# Substitutions in a minibinder directed at a PEP-utilizing enzyme

## The site and the starting design

The site posed the problem of covering a chemically mixed, helical surface with the face of a β-sheet. On the target, a PEP-utilizing enzyme from Bacillota, aliphatic side chains and prolines lay among threonine, histidine and glutamate, polar groups that are costly to strip of water. All structures and binding effects described here were computed rather than measured.

Target sequence, possibly a single domain of the enzyme: MPLTGQGRRNGRILTRPEDGDQLQPGEILVTSTTNIGWTPLFPKAAAIVTDVGAPLSHAAIVARELGIPVVVGCGDATAKLVTGDRIVVDGGQGTVRILEKIRESEDQTES

Starting sequence of the 78-residue minibinder: PPPRKYLRVLIFAPDDYTGELKVHRYLYEVNEGEIERIKEEAEREAKRLSDNFVILFLLRDEGGPYELNYYIPYLKNQ

Predicted starting complex, target first:
């Protein structure tokens, strides 16, 4: 409940658990799927988002045990998000919302 | 006046028949001298439960949040 809509968090897209040292405390972990090898990364995360998963998936079970908001089965979160995007995860509603894309104010210089 | 510490031990292991991840939960009020014994006991218990497990050891001071103190990874045990 108090973990939604408060504090804006950067998303961190990882493809392998071996890259877990890149996840900063308080970032939102975004990945395609997780298995038991990902488990030690979860305590650092403010929320978990996966493309694939069901209510009894690894990510859902571990996140709920740790009291971390989680949305599984988004389908295309890793395709739509880039590390550094500011996002909000509502585990109760099952939603992920992009507040700000990291590159939206960038000057464009073609060539 | 020494601050109390609390240790949560979470053993994540798949059920042998369904493959569904199960969580086994233990909570201790601890001194620092007890933590190593609890880690050893937790690993022995996890090995009895499954060939495949991960253990998280989450420690907090009274009034504070749990933080990961230690863990036992799955794939390197076998």
């Amino acid at each position: 409940m108090p973990l939604t809509g408060q504090g804006r968090r950067n998303g961190r897209i990882l493809t392998r658990p071996e890259d877990g040292d890149q996840l900063q405390p308080g970032e939102i972990l975004v990945t395609s799927t997780t298995n038991i090898g990902w488990t030690p990364l979860f305590p650092k995360a403010a929320a978990i988002v996966t493309d694939v998963g069901a209510p009894l998936s690894h990510a859902a079970i571990v996140a709920r045990e740790l009291g971390i908001p989680v949305v599984v089965g988004c389908g295309d979160a890793t395709a739509k998000l880039v590390t550094g995007d500011r996002i909000v995860v509502d585990g109760g509603q099952g939603t992920v919302r992009i507040l700000e894309k990291i590159r939206e104010s960038e000057d464009q210089t073609e060539s | 006046p020494p601050p109390r510490k609390y240790l949560r031990v979470l053993i994540f292991a798949p059920d042998d028949y369904t493959g569904e991840l199960k969580v086994h939960r233990y909570l201790y009020e601890v001194n620092e001298g007890e933590i190593e014994r609890i880690k050893e006991e937790a690993e022995r218990e996890a090995k009895r439960l499954s060939d495949n497990f991960v253990i998280l050891f989450l420690l907090r001071d009274e009034g504070g949040p749990y933080e990961l103190n230690y863990y036992i990874p799955y794939l390197k045990n076998q």

In the starting model, binder F12 on strand 1 lay against target T39, V62 and E65, and binder L21 on strand 2 met target H58 and I61. Binder R8, L10, V23 and R25 surrounded target E65, with the arginines forming salt bridges. From strands 3 and 4, binder V54, L56, L58, L68, Y71 and Y74 together covered target I36, T39, P40 and P43. Each trial applied script-chosen substitutions to the incumbent, the best binder so far.

## Trial 1: P14→E

In silico, the P14→E variant's affinity improved over the starting design. The proline on strand 1 had only grazed target I36, whereas glutamate rested against it. Its methylene groups may have supplied nonpolar contact while leaving the carboxylate in water, and removing proline may also have eased the strand's geometry. The substitution was carried forward.

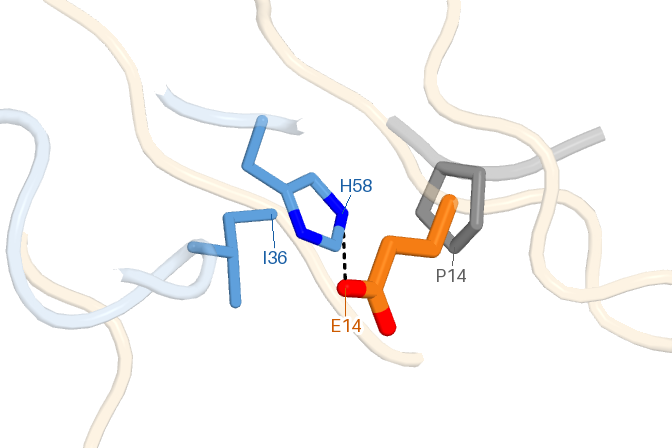
P14→E is shown with the old side chain in gray, the new one in orange, and target I36 and H58 in blue. In every panel, a dashed line is a polar contact in that particular model; a bond that most other predictions lack is treated as absent in the text.

## Trial 2: F53→Y

Scoring F53→Y suggested essentially unchanged binding to the target. Either ring on strand 3 made only marginal contact with target I36, so the added hydroxyl probably had little to gain or disturb. The incumbent kept F53.

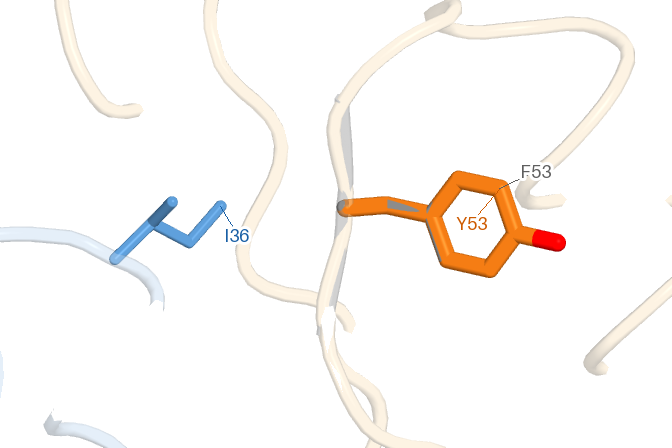
F53→Y is shown beside target I36.

## Trial 3: L68→F

As for L68→F, the binder was predicted to end up binding far worse. Leucine on strand 4 had leaned on target P43, but phenylalanine found no lasting contact with the target. Both are hydrophobic, which suggested that the larger, flat ring was a poor fit beside this proline. L68 was retained.

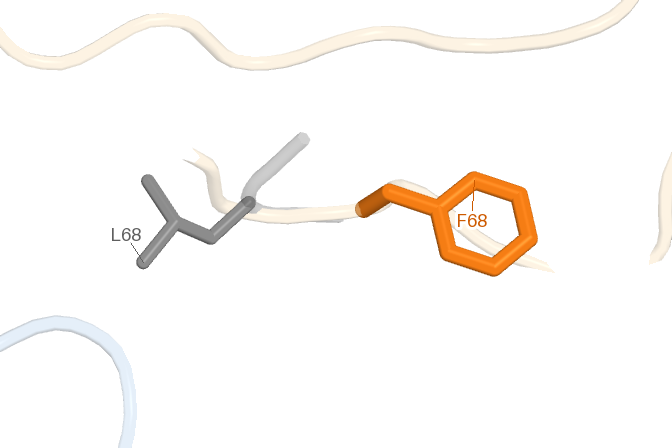
L68→F is shown with the old binder laid onto the new pose and no target residue near enough to draw.

## Trial 4: V54→I/Y71→A

The V54→I/Y71→A variant's modelled grip on the target was far looser than the incumbent's. Binder position 54 still met target I36, T39 and P40, and position 71 still met target P40, so the contacts alone did not explain the decline. Isoleucine may have crowded its neighbours, or alanine may have covered too little surface, but the effects were not separated. Neither substitution was kept.

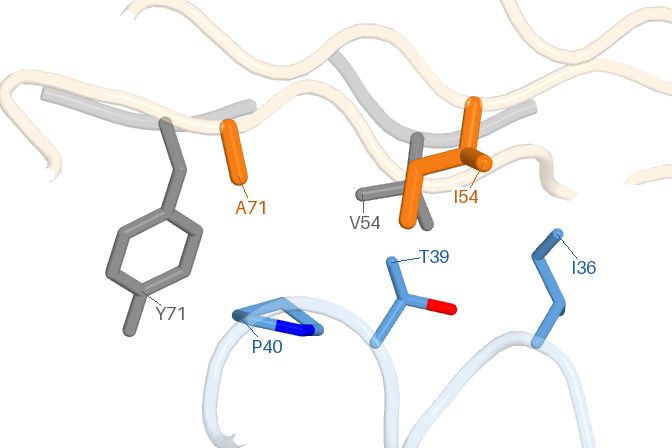
V54→I/Y71→A is shown with target I36, T39 and P40.

## Trial 5: L21→I/F53→D

The L21→I/F53→D form of the binder was predicted to grip the target much less tightly. Binder L21 had contacted target H58 and I61, and binder F53 had skimmed target I36, but the variant could not be placed reliably on the target. Moving the branch point at position 21 could have spoiled the fit, while aspartate, a poor strand former, could have unsettled the sheet. The pair was discarded with the cause unresolved.

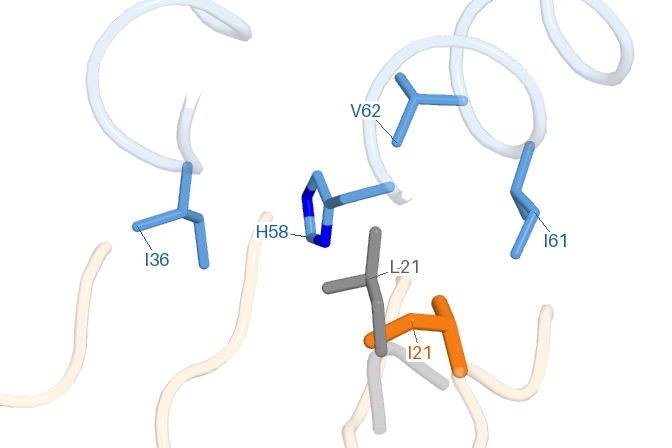
L21→I is shown among target I36, H58, I61 and V62.

## Trial 6: L56→T

In silico, the L56→T variant's affinity declined sharply relative to the incumbent. Leucine on strand 3 had reached target T39, P40 and L66, whereas threonine yielded no dependable model of the complex. The shorter, more polar side chain presumably could not fill this largely nonpolar space. The incumbent stood.

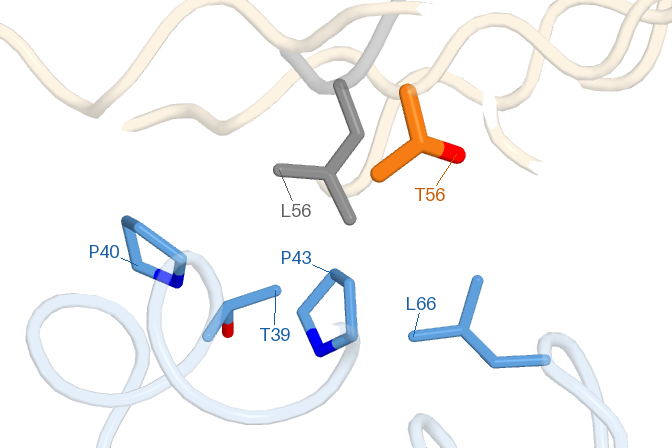
L56→T is shown with target T39, P40, P43 and L66.

## Trial 7: L56→W

Scoring L56→W suggested far poorer binding to the target. Leucine's contacts with target T39, P40 and L66 again gave way to an uncertain placement. Together with the threonine result, this pointed to a space of limited size, underfilled by one residue and overfilled by the other. L56 remained.

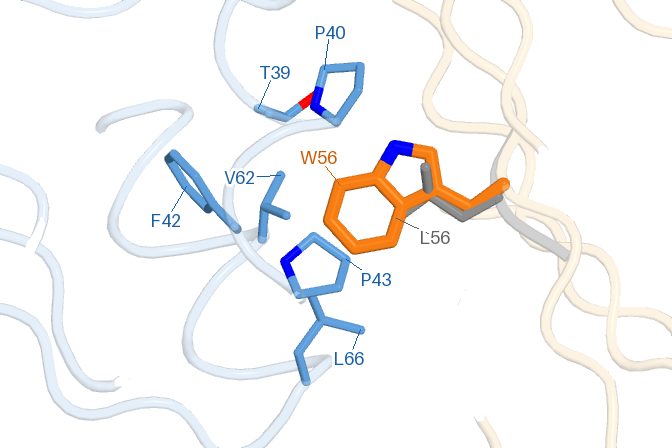
L56→W is shown with target T39, P40, F42, P43, V62 and L66.

## Trial 8: F12→Y

With F12→Y, the binder ended up binding much worse in the calculations. Phenylalanine had nestled against target T39, V62 and E65, and the tyrosine variant had no trustworthy bound arrangement. Since the residues differ only by a hydroxyl, that group plausibly lacked room or a hydrogen-bonding partner. The substitution was dropped.

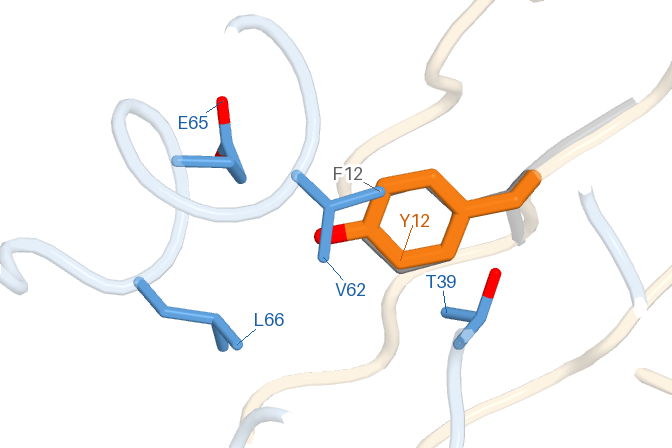
F12→Y is shown against target T39, V62, E65 and L66.

## Trial 9: E41→K/P73→K

The E41→K/P73→K variant's predicted grip on the target was tighter than before. Binder position 41, in helix 1, made no persistent target contact as either residue. On strand 4, P73 had also been disengaged, but K73 lay against target G37 and hydrogen-bonded to its backbone. Binder R8 also recovered the hydrogen bond to the backbone of target E65 seen in the starting model.

Glycine leaves its backbone accessible to a long, flexible donor, making K73 a plausible contributor, although neither substitution was tested alone. Both entered the incumbent, joining P14→E.

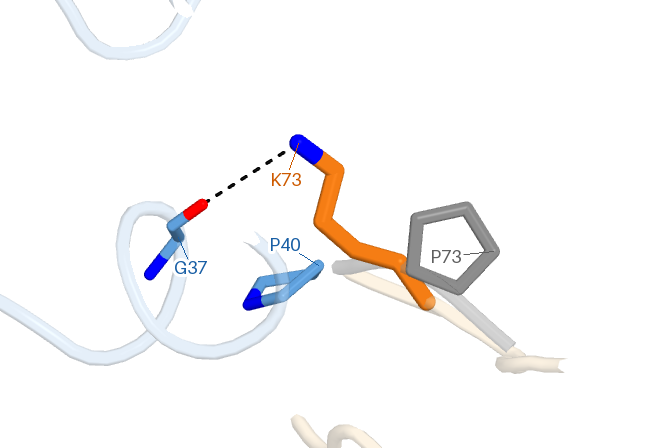
P73→K is shown near target G37 and P40.

## Trial 10: F12→V

The F12→V form was computed to grip the target far less tightly. Valine met target I36 and H58 in place of T39, V62 and E65, and the surrounding contacts rearranged. Binder V23 moved from target E65 to H58 and I61, binder E14 lost target I36, binder L21 lost target I61, and binder L58 gained target L66. The sheet appeared to have shifted without the ring, so this position probably needed bulk as well as nonpolar character. F12 was kept.

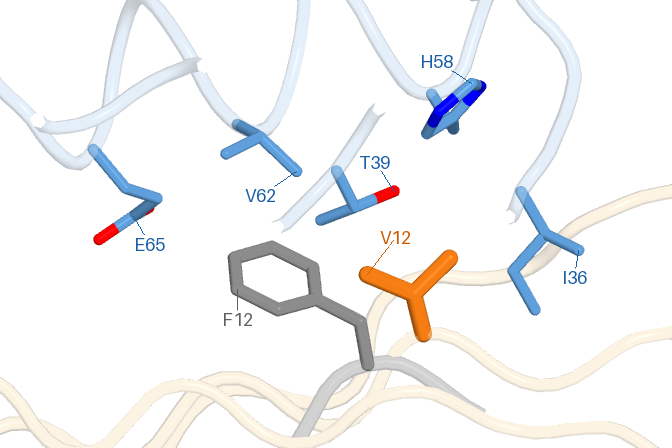
F12→V is shown with target I36, T39, H58, V62 and E65.

## Trial 11: N52→R

In silico, the N52→R variant's affinity was on par with the incumbent's. Like asparagine, arginine on strand 3 merely brushed target I36, which offers nothing to a charged group. Binder L75 gained contact with the same isoleucine without evident benefit. The substitution was not adopted.

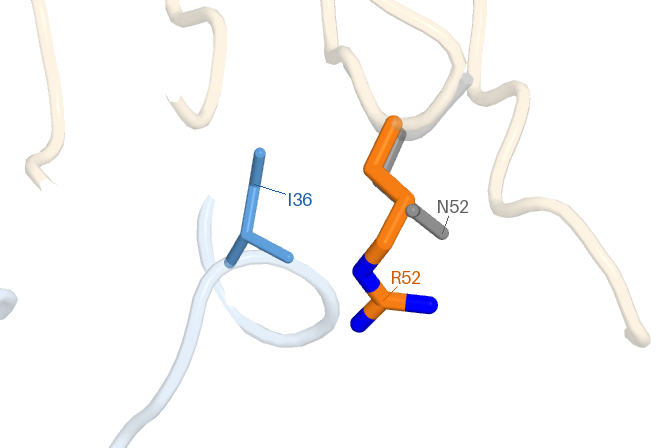
N52→R is shown next to target I36.

## Trial 12: L56→M/K73→R

Scoring L56→M/K73→R suggested poorer binding to the target. Methionine preserved the contacts that leucine made in this incumbent, with target T39, P43 and L66. Arginine lost both the hydrogen bond and the packing at target G37 and only grazed target P40, while binder L75 gained target I36. The loss at target G37 offered a likely explanation, but a cost from the more flexible methionine could not be excluded. Neither change was carried forward.

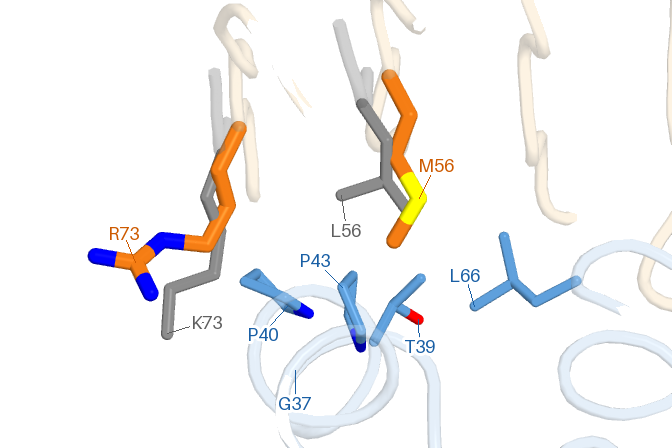
L56→M/K73→R is shown with target G37, T39, P40, P43 and L66.

## Trial 13: L21→K/K73→L

As for L21→K/K73→L, the binder was expected to bind far worse. Lysine at binder position 21 stayed against target H58 and I61 but lost target I36, which the incumbent's leucine also reached. Leucine at position 73 touched target I36 and G37, but its side chain could not donate the hydrogen bond. A charge near nonpolar surface, the missing bond, or both may have been responsible. The incumbent was unchanged.

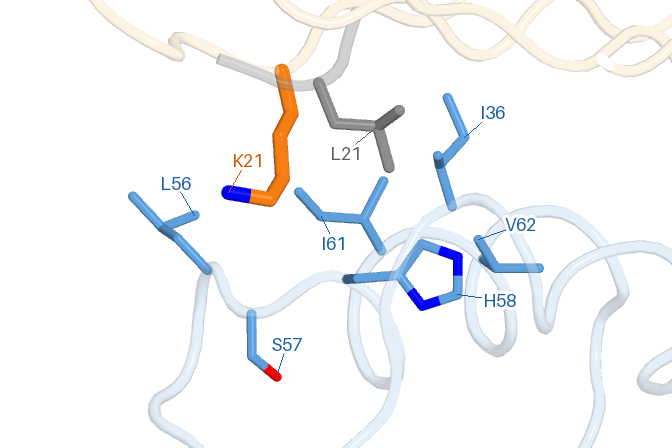
L21→K is shown with the target's I36, L56, S57, H58, I61 and V62.

## Trial 14: L21→R/R25→P

The L21→R/R25→P variant's computed grip was much looser than before. Binder R21 retained target H58 and I61 but not I36. Proline at position 25 gave up the salt bridge to target E65, and binder L56 lost contact with target L66. Either the new charge or the proline in strand 2 could have accounted for the decline, and the pair was rejected.

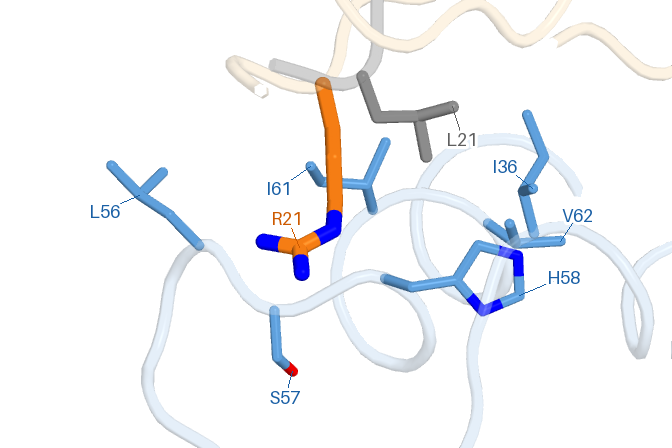
L21→R is shown with the target's I36, L56, S57, H58, I61 and V62.

## Trial 15: R25→P

The R25→P form was predicted to grip the target about as tightly as the incumbent. Proline scarcely reached target E65 and formed no salt bridge, suggesting that this ion pair had contributed little, as is common for those exposed to water. By inference, the preceding loss arose mainly from L21→R, alone or in combination with the proline. The incumbent kept R25.

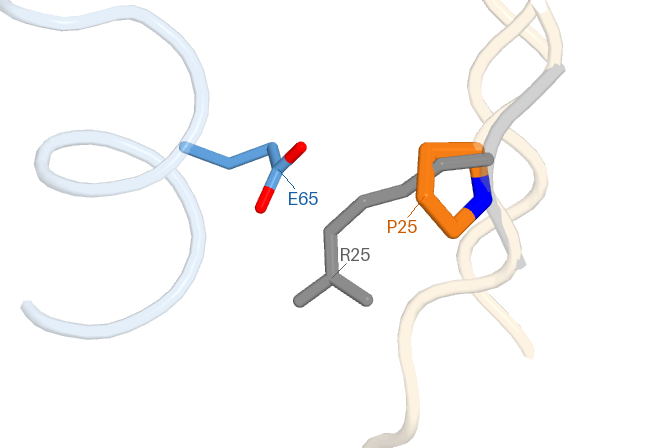
R25→P is shown beside target E65.

## Trial 16: A13→Y

In silico, the A13→Y variant's affinity roughly matched the incumbent's. Alanine on strand 1 had made no sustained target contact, and tyrosine achieved only a glancing one with target I36, probably burying little extra surface. A13 was retained.

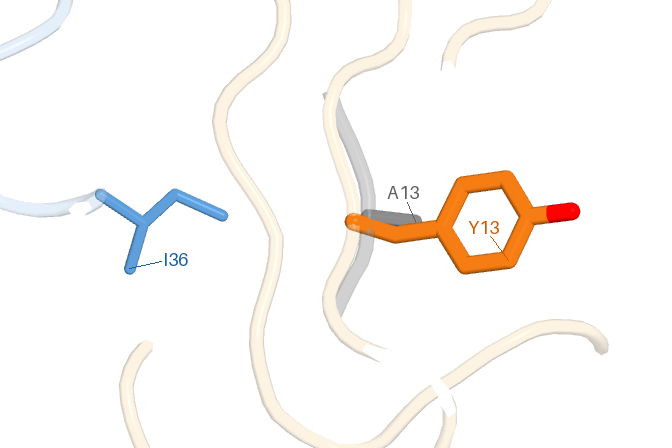
A13→Y is shown near target I36.

## The design carrying P14→E/E41→K/P73→K

The best design overall combined P14→E with E41→K/P73→K. It was predicted to bind far better than the starting design, and its interface was modelled with confidence.

Final sequence: PPPRKYLRVLIFAEDDYTGELKVHRYLYEVNEGEIERIKEKAEREAKRLSDNFVILFLLRDEGGPYELNYYIKYLKNQ

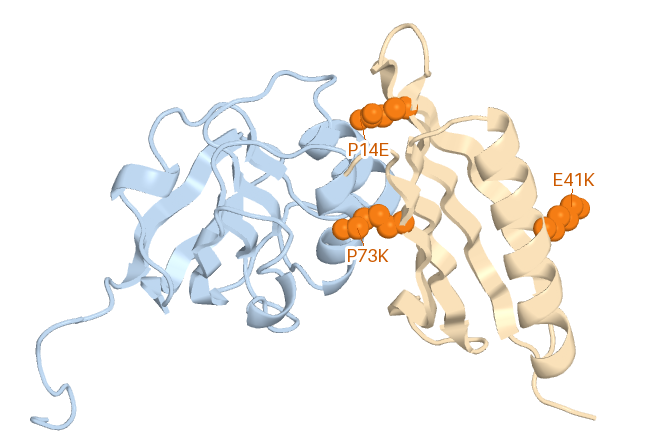
The final complex is shown with the target in pale blue, the binder in pale orange, and the side chains introduced by P14→E/E41→K/P73→K as orange spheres.

## What the target asked of a binder

The predictions favored a closely fitted nonpolar core. This meant phenylalanine at binder position 12 against target T39, V62 and E65, leucine at 56 against target T39, P43 and L66, and leucine at 68 against target P43. Paired substitutions gave less direct support for leucine at 21 against target I36, H58 and I61, and for keeping binder V54 and Y71 together over target P40.

Around that core, the models preferred glutamate to proline at binder position 14, beside target I36. They also favored lysines at 41 and 73 as a pair, the latter donating a hydrogen bond to the backbone of target G37. The changes tested singly at binder positions 13, 25, 52 and 53 made little predicted difference, even when a salt bridge was lost.

The changes to avoid, according to the predictions, were shrinking or hydroxylating binder F12, placing a small polar residue at 56, introducing bulky aromatics at 56 or 68, and probably putting a positive charge at 21.